# Mutational analysis of a minibinder against a Kitasatospora DUF7691 protein

The target is a DUF7691 domain-containing protein from Kitasatospora.

Target sequence: MSTSIEHSTGDWAEVLPLFGAGEEPPDRLRPRIDRARDAARRRYSGSGLPLPVPEALEHLIAGHTDSTAEYAGNSYQRALQLLVAECGSDTNTFATFSSPESLYRGLDEQLSAAGVPAELLPCAYLFGGPPEQFPDIPRSVDGYPALGHLPTARAGAVAAAYRAAQDRVDPAYRYELDRLTTLLELEDQSWVSYREDESYPRLTLFFYLG

Starting binder sequence: MYSAFAFFRYNFDFLEFLMREYNLTAAEIVEILRRIRRSGVRFESKEDFFEYLERRVREYAEERRR

This is the structural model for those sequences.
């Protein structure tokens, strides 16, 4: 009944070679893959998912996401989080809702009416999928688990647009808008010291809705 | 690549609480976290870190009012 929204930040171009790295990955990738394997065993032994997360991780490393197991998409999402963690931050929980899609579609309508451009609306990045080159994961008919992403470099501008619009949004939505805006402000500020780093344009805030 | 915030990221609710309680911006709370990281202080537990962080936030808020 409830859906959690989780997030993490990572260099998407560093994650990409881990997909399909194979049984004998290049030496430079091996430590990251081995740490992800260890984390999968430590954190998700006994998870109860029909496809165990350590096995789902091996699928990603082998380059496929085609399991027909029940809830396979959730197993792949957990495995993906472990790979992103090797190229950025650990995953954290932002919120849990009974119907996050309904909530954020309502916010989209409010923010659009308040003048926020369509490409900055919450659903555009929360439900917009992973970077294009990332593998698709299986989803049920209700569309979950869902993935989203937003370049870290855009987080500040998105938050600023929301702050500028907040007084025009229905009060019923202001608490949740403030929380999402705060997440984006913290994202922007957390990485501000890396703005001159060559990898900064590739830093990406990932969203995991499961 | 490393971020000062990445080490403490799983504490969104606590950071949000501090920002509301002490009327801090995201820039201010992140700067406090960076100062703690630069100081080299180590913590035995998450709870020790939270207690220390709130103390540093309170000190910052008092200095700002002066």
């Amino acid at each position: 009944m409830s859906t959690s929204i989780e997030h993490s930040t990572g260099d998407w171009a560093e994650v990409l070679p881990l997909f399909g790295a194979g049984e004998e990955p290049p030496d430079r990738l091996r430590p990251r893959i081995d740490r992800a394997r260890d984390a999968a065993r430590r954190r998700y032994s006994g998870s109860g998912l029909p496809l165990p997360v350590p096995e789902a991780l091996e699928h990603l490393i082998a380059g496929h996401t085609d399991s027909t197991a029940e809830y396979a998409g959730n197993s792949y999402q957990r495995a993906l989080q472990l790979l992103v963690a090797e190229c950025g931050s650990d995953t954290n929980t932002f919120a849990t809702f009974s119907s996050p899609e309904s909530l954020y579609r309502g916010l989209d309508e409010q923010l659009s009416a308040a003048g926020v451009p369509a490409e900055l609306l919450p659903c555009a990045y929360l439900f917009g999928g992973p970077p294009e080159q990332f593998p698709d994961i299986p989803r049920s008919v209700d569309g979950y688990p869902a993935l989203g992403h937003l370049p870290t470099a855009r987080a500040g501008a998105v938050a600023a647009a929301y702050r500028a619009a907040q007084d025009r949004v229905d009060p019923a939505y202001r608490y949740e808008l403030d929380r999402l805006t705060t997440l984006l402000e913290l994202e922007d500020q957390s990485w501000v010291s890396y703005r001159e780093d060559e990898s900064y344009p590739r830093l990406t805030l990932f969203f995991y809705l499961g | 690549m490393y971020s000062a915030f990445a080490f403490f990221r799983y504490n969104f609710d606590f950071l949000e609480f501090l920002m509301r309680e002490y009327n801090l911006t995201a820039a201010e709370i992140v700067e406090i976290l960076r100062r703690i990281r630069r100081s080299g202080v180590r913590f035995e537990s998450k709870e020790d870190f939270f207690e220390y962080l709130e103390r540093r936030v309170r000190e910052y808020a008092e200095e700002r009012r002066r």

All structures, and all gains, losses or ties in binding, are computed rather than measured.

## 1. p.Ala6Arg/p.Asn11Asp

Both mutations lie in the N-terminal loop of the starting binder, where Ala6 rests against target Ser89 and Asn11 grazes target Asn92. The modelled interface improves, and this mutant becomes the template, the design on which further mutations are made.

The binder shifts: Arg6 brushes target Asp90, Asp11 lies against target Thr93, and binder Phe12 gains a backbone-to-backbone hydrogen bond with Thr93. Binder Arg9 loses its bonds to target Asn92 and Glu187. The new backbone pairing may outweigh those losses, although neither mutation can be credited alone.

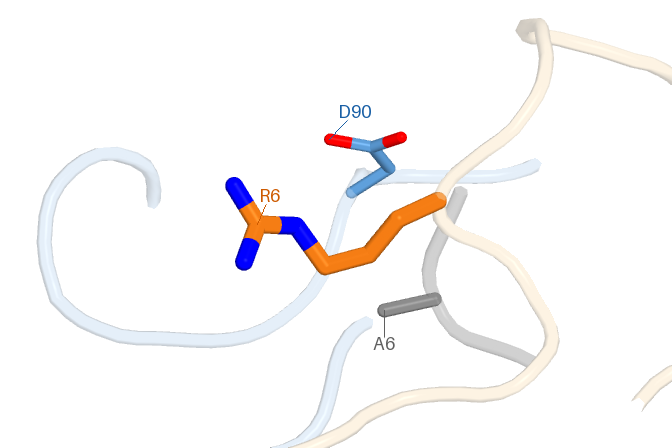
Mutation p.Ala6Arg near target Asp90, with the old binder laid onto the new pose, the old side chain gray, the new one orange and the target blue. Here and below, any dashes link polar atoms that lie close in one sampled model; the text goes by what most predictions agree on, which may be fewer bonds.

## 2. p.Tyr10Asn/p.Asp11Asn

In the template's loop, Tyr10 leans on target Asn92 and hydrogen-bonds to it through the backbone, while Asp11 touches target Thr93. The pair of mutations is predicted to diminish binding. Asn10 bonds to the Thr93 backbone, but Asn11 makes no lasting contact and binder Phe12 loses its pairing with Thr93, plausibly an unfavorable exchange.

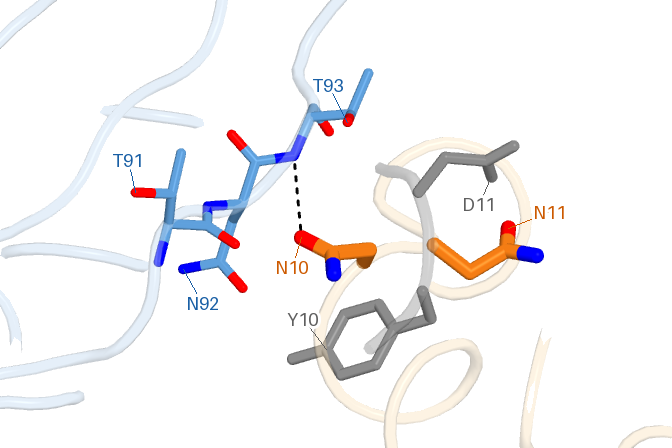
Mutations p.Tyr10Asn/p.Asp11Asn with target Thr91, Asn92 and Thr93.

## 3. p.Arg6Tyr/p.Asp13Trp

Binder Arg6 lightly touches target Asp90, and Asp13, in helix 1, forms a salt bridge with target Arg179. With both replaced, the modelled interface deteriorates. In a shifted pose, Tyr6 grazes target Tyr194, Trp13 lies against Arg179, and the backbone bond from binder Phe12 to target Thr93 disappears. Aromatic packing may be a poor substitute for the charge pair, though the two effects are not separated.

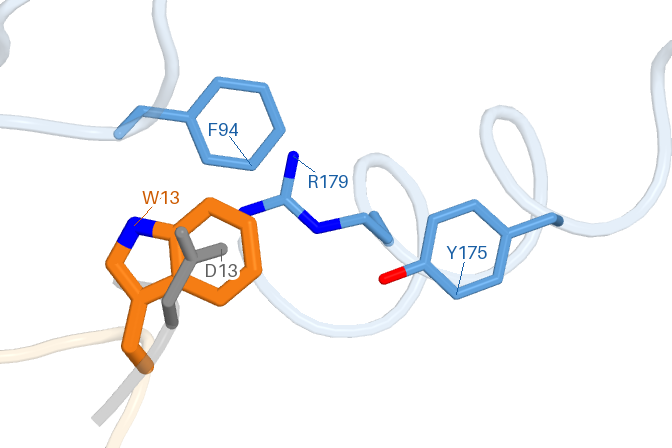
Mutation p.Asp13Trp with target Phe94, Tyr175 and Arg179.

## 4. p.Asp11Ala

Binder Asp11 sits just before helix 1, against target Thr93. Alanine here is predicted to diminish binding sharply, and no reliable bound arrangement emerges, leaving no contacts to interpret. Aspartate often caps the start of a helix, so it may help position the neighboring Phe12 backbone in a way a methyl group cannot.

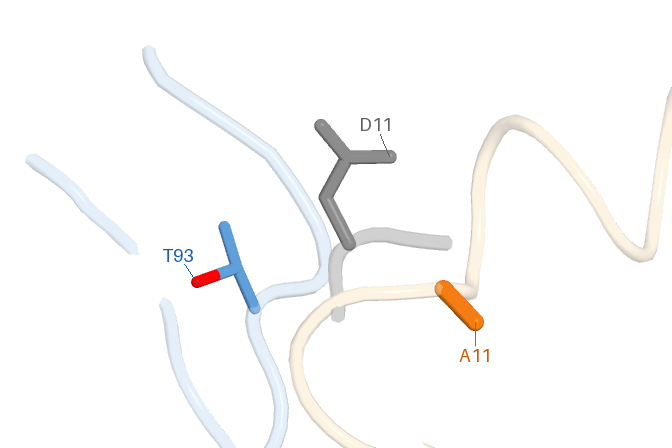
Mutation p.Asp11Ala beside target Thr93, with the mutant laid onto the template's pose.

## 5. p.Arg6Asn/p.Asp13Glu

This mutant replaces binder Arg6, which skims target Asp90, and lengthens the acidic side chain paired with target Arg179. The modelled interface deteriorates. Asn6 packs against Asp90 and bonds to its backbone, but Glu13 scarcely meets Arg179, and binder Tyr10 stops packing against target Asn92. The salt bridge seems to depend on length as well as charge, although Asn6 could share responsibility for the decline.

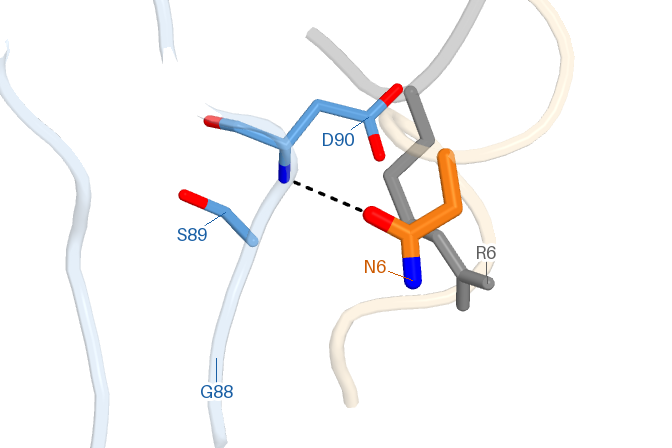
Mutation p.Arg6Asn with target Gly88, Ser89 and Asp90.

## 6. p.Glu16Tyr

Glu16, in binder helix 1, packs against target Arg179 and forms a salt bridge with it, while lying near the like-charged target Asp178. The modelled interface improves greatly, and Tyr16 joins Arg6 and Asp11 in the template.

The ring lies across target Tyr175, Asp178, Arg179 and Thr182, and the tyrosine hydrogen-bonds to Asp178. Binder Arg20 gains a hydrogen bond to Thr182, though it also approaches the positive target Arg163, and binder Ala26 now meets target Gln189. Broader packing and relief of the repulsion between acids probably more than repay the lost salt bridge.

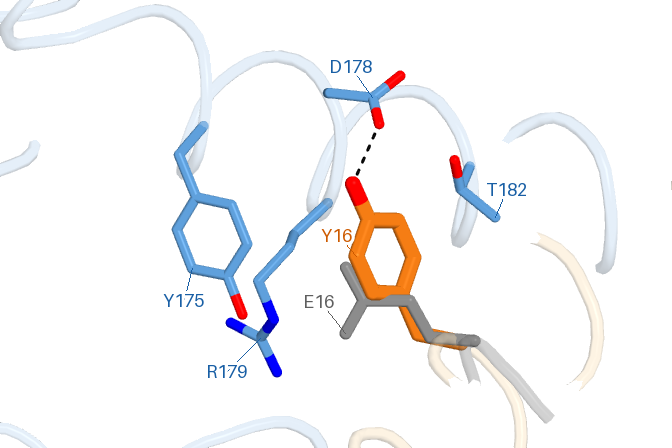
Mutation p.Glu16Tyr with target Tyr175, Asp178, Arg179 and Thr182.

## 7. p.Tyr10His

In the new template, loop residue Tyr10 makes a backbone hydrogen bond to target Asn92. Histidine leaves predicted binding essentially unchanged and is not retained. His10 rests on target Thr93 instead, apparently trading one modest contact for another.

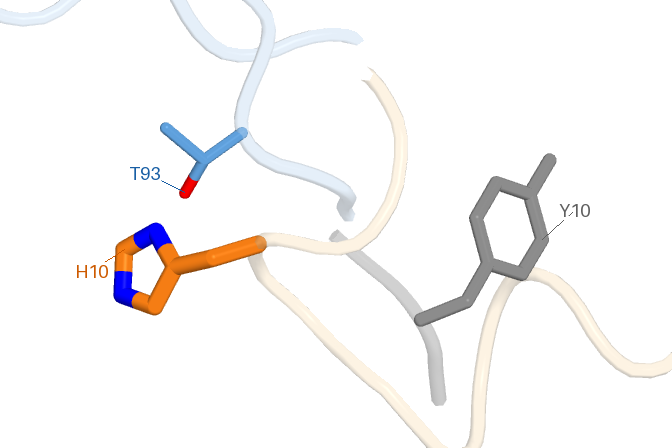
Mutation p.Tyr10His beside target Thr93, with the old binder laid onto the new pose.

## 8. p.Arg6Met/p.Arg34Leu

Binder Arg6 brushes target Gly88 and Asp90, while Arg34, in helix 2, hydrogen-bonds to the backbone of target Gln189 and Ser190. The modelled interface fares about as well as before, and the template stays. Neither Met6 nor Leu34 engages the target consistently, suggesting that the arginine contacts add little.

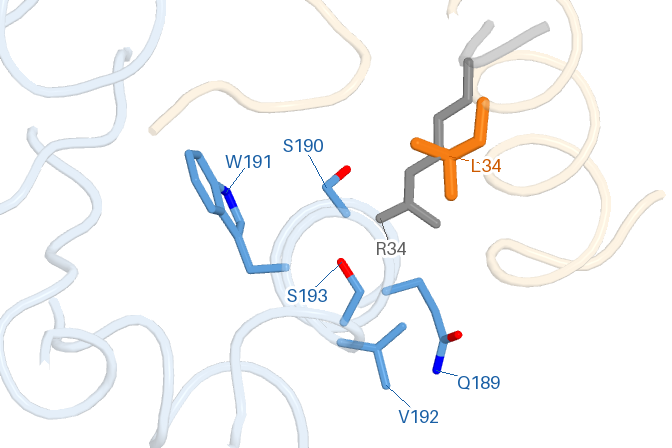
Mutation p.Arg34Leu with target Gln189 through Ser193.

## 9. p.Arg6Ala/p.Arg34Glu

Here binder Arg6, beside target Gly88 and Asp90, reverts to alanine, and Arg34, bonded to target Gln189 and Ser190, reverses its charge. Predicted binding holds level, and neither mutation is kept. Both new residues lack stable target contacts, while binder Ser3 settles against target Trp191. The Arg34 hydrogen bonds may be dispensable because water can replace them.

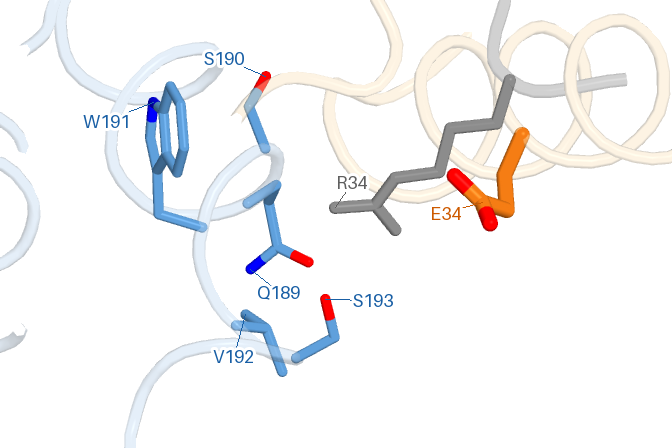
Mutation p.Arg34Glu with target Gln189 through Ser193.

## 10. p.Tyr10His/p.Arg20Lys

Binder Tyr10 bonds through its backbone to target Asn92. Arg20, in helix 1, pairs with target Asp178, hydrogen-bonds to target Thr182 and lies near target Arg163. The mutations are predicted neither to boost nor to diminish binding appreciably, so the template stands.

His10 keeps the backbone bond and Lys20 the salt bridge, which may be the more useful interactions. The Thr182 bond and the unfavorable approach to Arg163 both vanish, perhaps offsetting each other. Binder Arg34 also releases target Ser190.

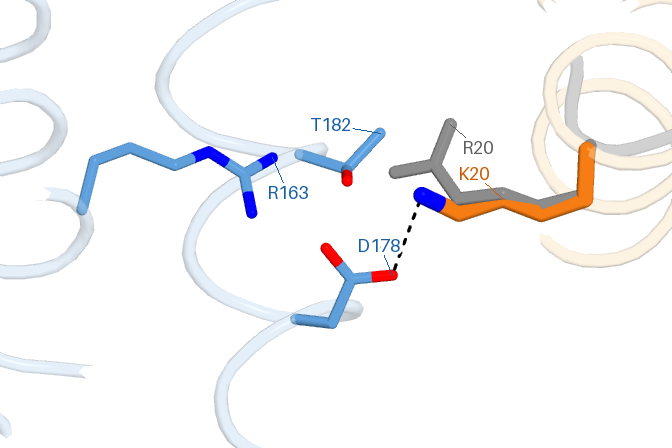
Mutation p.Arg20Lys with target Arg163, Asp178 and Thr182.

## 11. p.Phe7Lys

Phe7, in the binder's loop, has no persistent partner on the target. The mutation is neutral for predicted binding and is not adopted. Lys7 likewise stays unengaged, which probably explains the tolerance. Binder Met1 gains packing against target Tyr194, and binder Arg6 a bond to the backbone of target Gly88, without evident benefit.

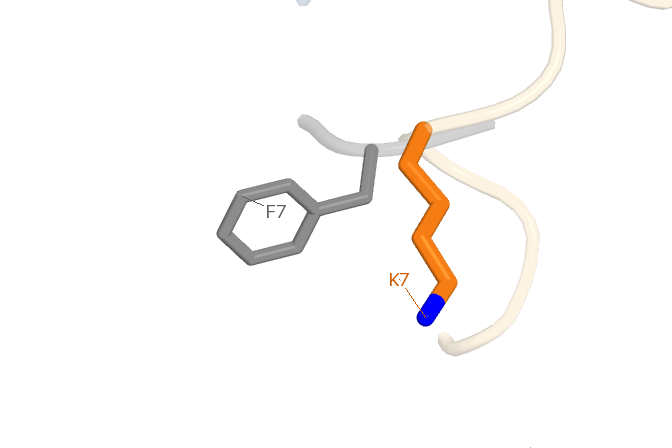
Mutation p.Phe7Lys, with no target residue near enough to be drawn.

## 12. p.Ser3Ala

Near the binder's N terminus, Ser3 makes glancing contact with target Ser89 and Trp191. Removing its hydroxyl preserves predicted binding, and the template is unchanged. Ala3 has no steady partner, so those light contacts appear unimportant.

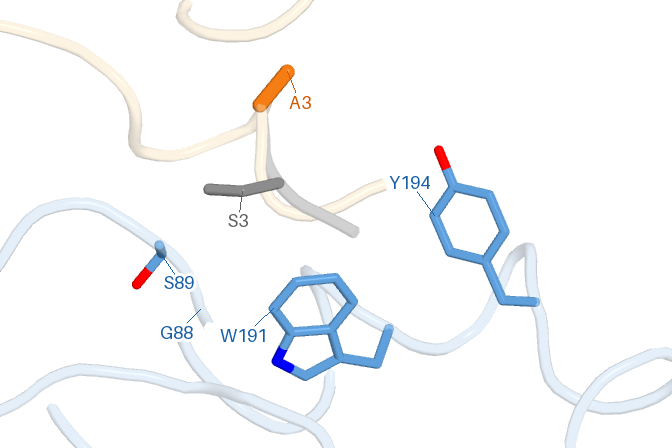
Mutation p.Ser3Ala with target Gly88, Ser89, Trp191 and Tyr194.

## 13. p.Met19Gln

Met19, in binder helix 1, nestles against target Thr182 and Leu186. With glutamine, the modelled interface deteriorates severely. Gln19 hydrogen-bonds to Thr182 but no longer packs against Leu186, and the binder moves. Its Phe5 reaches target Leu203 and its Arg6 bonds to the backbone of target Ala85, while Phe12 and Arg20 lose their hydrogen bonds to target Thr93 and Thr182, respectively. Since the two side chains are similar in size, lost hydrophobic packing is the likely cause.

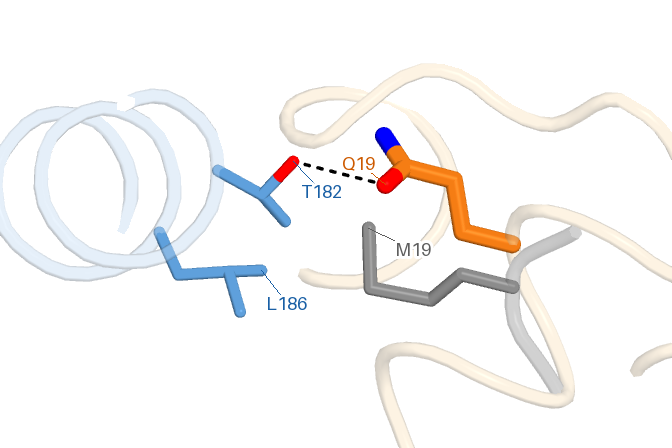
Mutation p.Met19Gln with target Thr182 and Leu186.

## 14. p.Phe12Lys

Phe12, at the start of binder helix 1, pairs its backbone with target Thr93 and sets its ring among target Phe94, Arg179, Thr182, Leu183 and Leu186. Lysine is predicted to diminish binding drastically. The mutant cannot be placed on the target with confidence. Presumably a flexible, positive side chain is ill suited to a largely nonpolar pocket bordered by arginine.

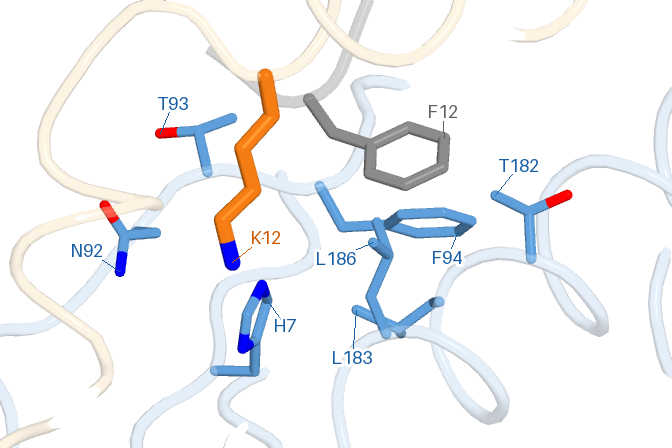
Mutation p.Phe12Lys with target His7, Asn92, Thr93, Phe94, Thr182, Leu183 and Leu186.

## 15. p.Tyr16Gln

Tyr16, in binder helix 1, covers target Tyr175, Asp178, Arg179 and Thr182 and hydrogen-bonds to Asp178. The modelled interface deteriorates greatly on its replacement. Gln16 offers only a hydrogen bond to Arg179, and binder Phe12 and Arg20 lose their respective hydrogen bonds to target Thr93 and Thr182. As both glutamate and neutral glutamine fall far short of tyrosine, its advantage probably owes much to ring packing, beyond the removal of a negative charge.

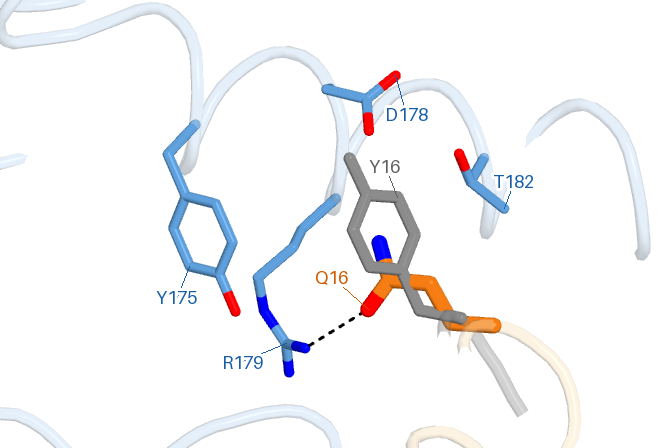
Mutation p.Tyr16Gln with target Tyr175, Asp178, Arg179 and Thr182.

## Final design and target preferences

The best design is mutant 6, carrying p.Ala6Arg/p.Asn11Asp/p.Glu16Tyr. Its interface is modelled with confidence, and together the mutations are predicted to boost binding greatly over the starting binder.

Final binder sequence: MYSAFRFFRYDFDFLYFLMREYNLTAAEIVEILRRIRRSGVRFESKEDFFEYLERRVREYAEERRR

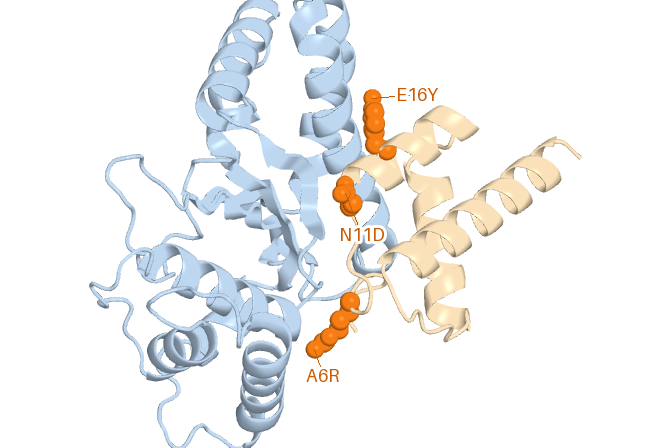
The whole final complex, with the target pale blue, the binder pale orange and the side chains of p.Ala6Arg/p.Asn11Asp/p.Glu16Tyr as orange spheres.

The predictions favor a binder whose first helix presents an aromatic and hydrophobic face: Phe12 in the pocket between target Phe94 and Leu186, Tyr16 across target Tyr175 to Thr182, and Met19 against target Thr182 and Leu186. They also favor Asp11, which may support the backbone pairing of Phe12 with target Thr93. Complementary charges flank this core, with a short acid at position 13 facing target Arg179 and arginine or lysine at position 20 facing target Asp178, although that evidence comes from double mutants.

In helix 2, Ala26, Ala27 and Val30 pack around target Gln189, but their preferences are untested. Binder positions 3, 7 and 34 tolerate the replacements tried, position 6 accepts methionine or alanine alongside a change at 34, and position 10 accepts histidine. The predictions argue most strongly against removing the aspartate at position 11 and against trading the packing side chains at positions 12, 16 and 19 for flexible polar or charged ones, even when these offer a new hydrogen bond.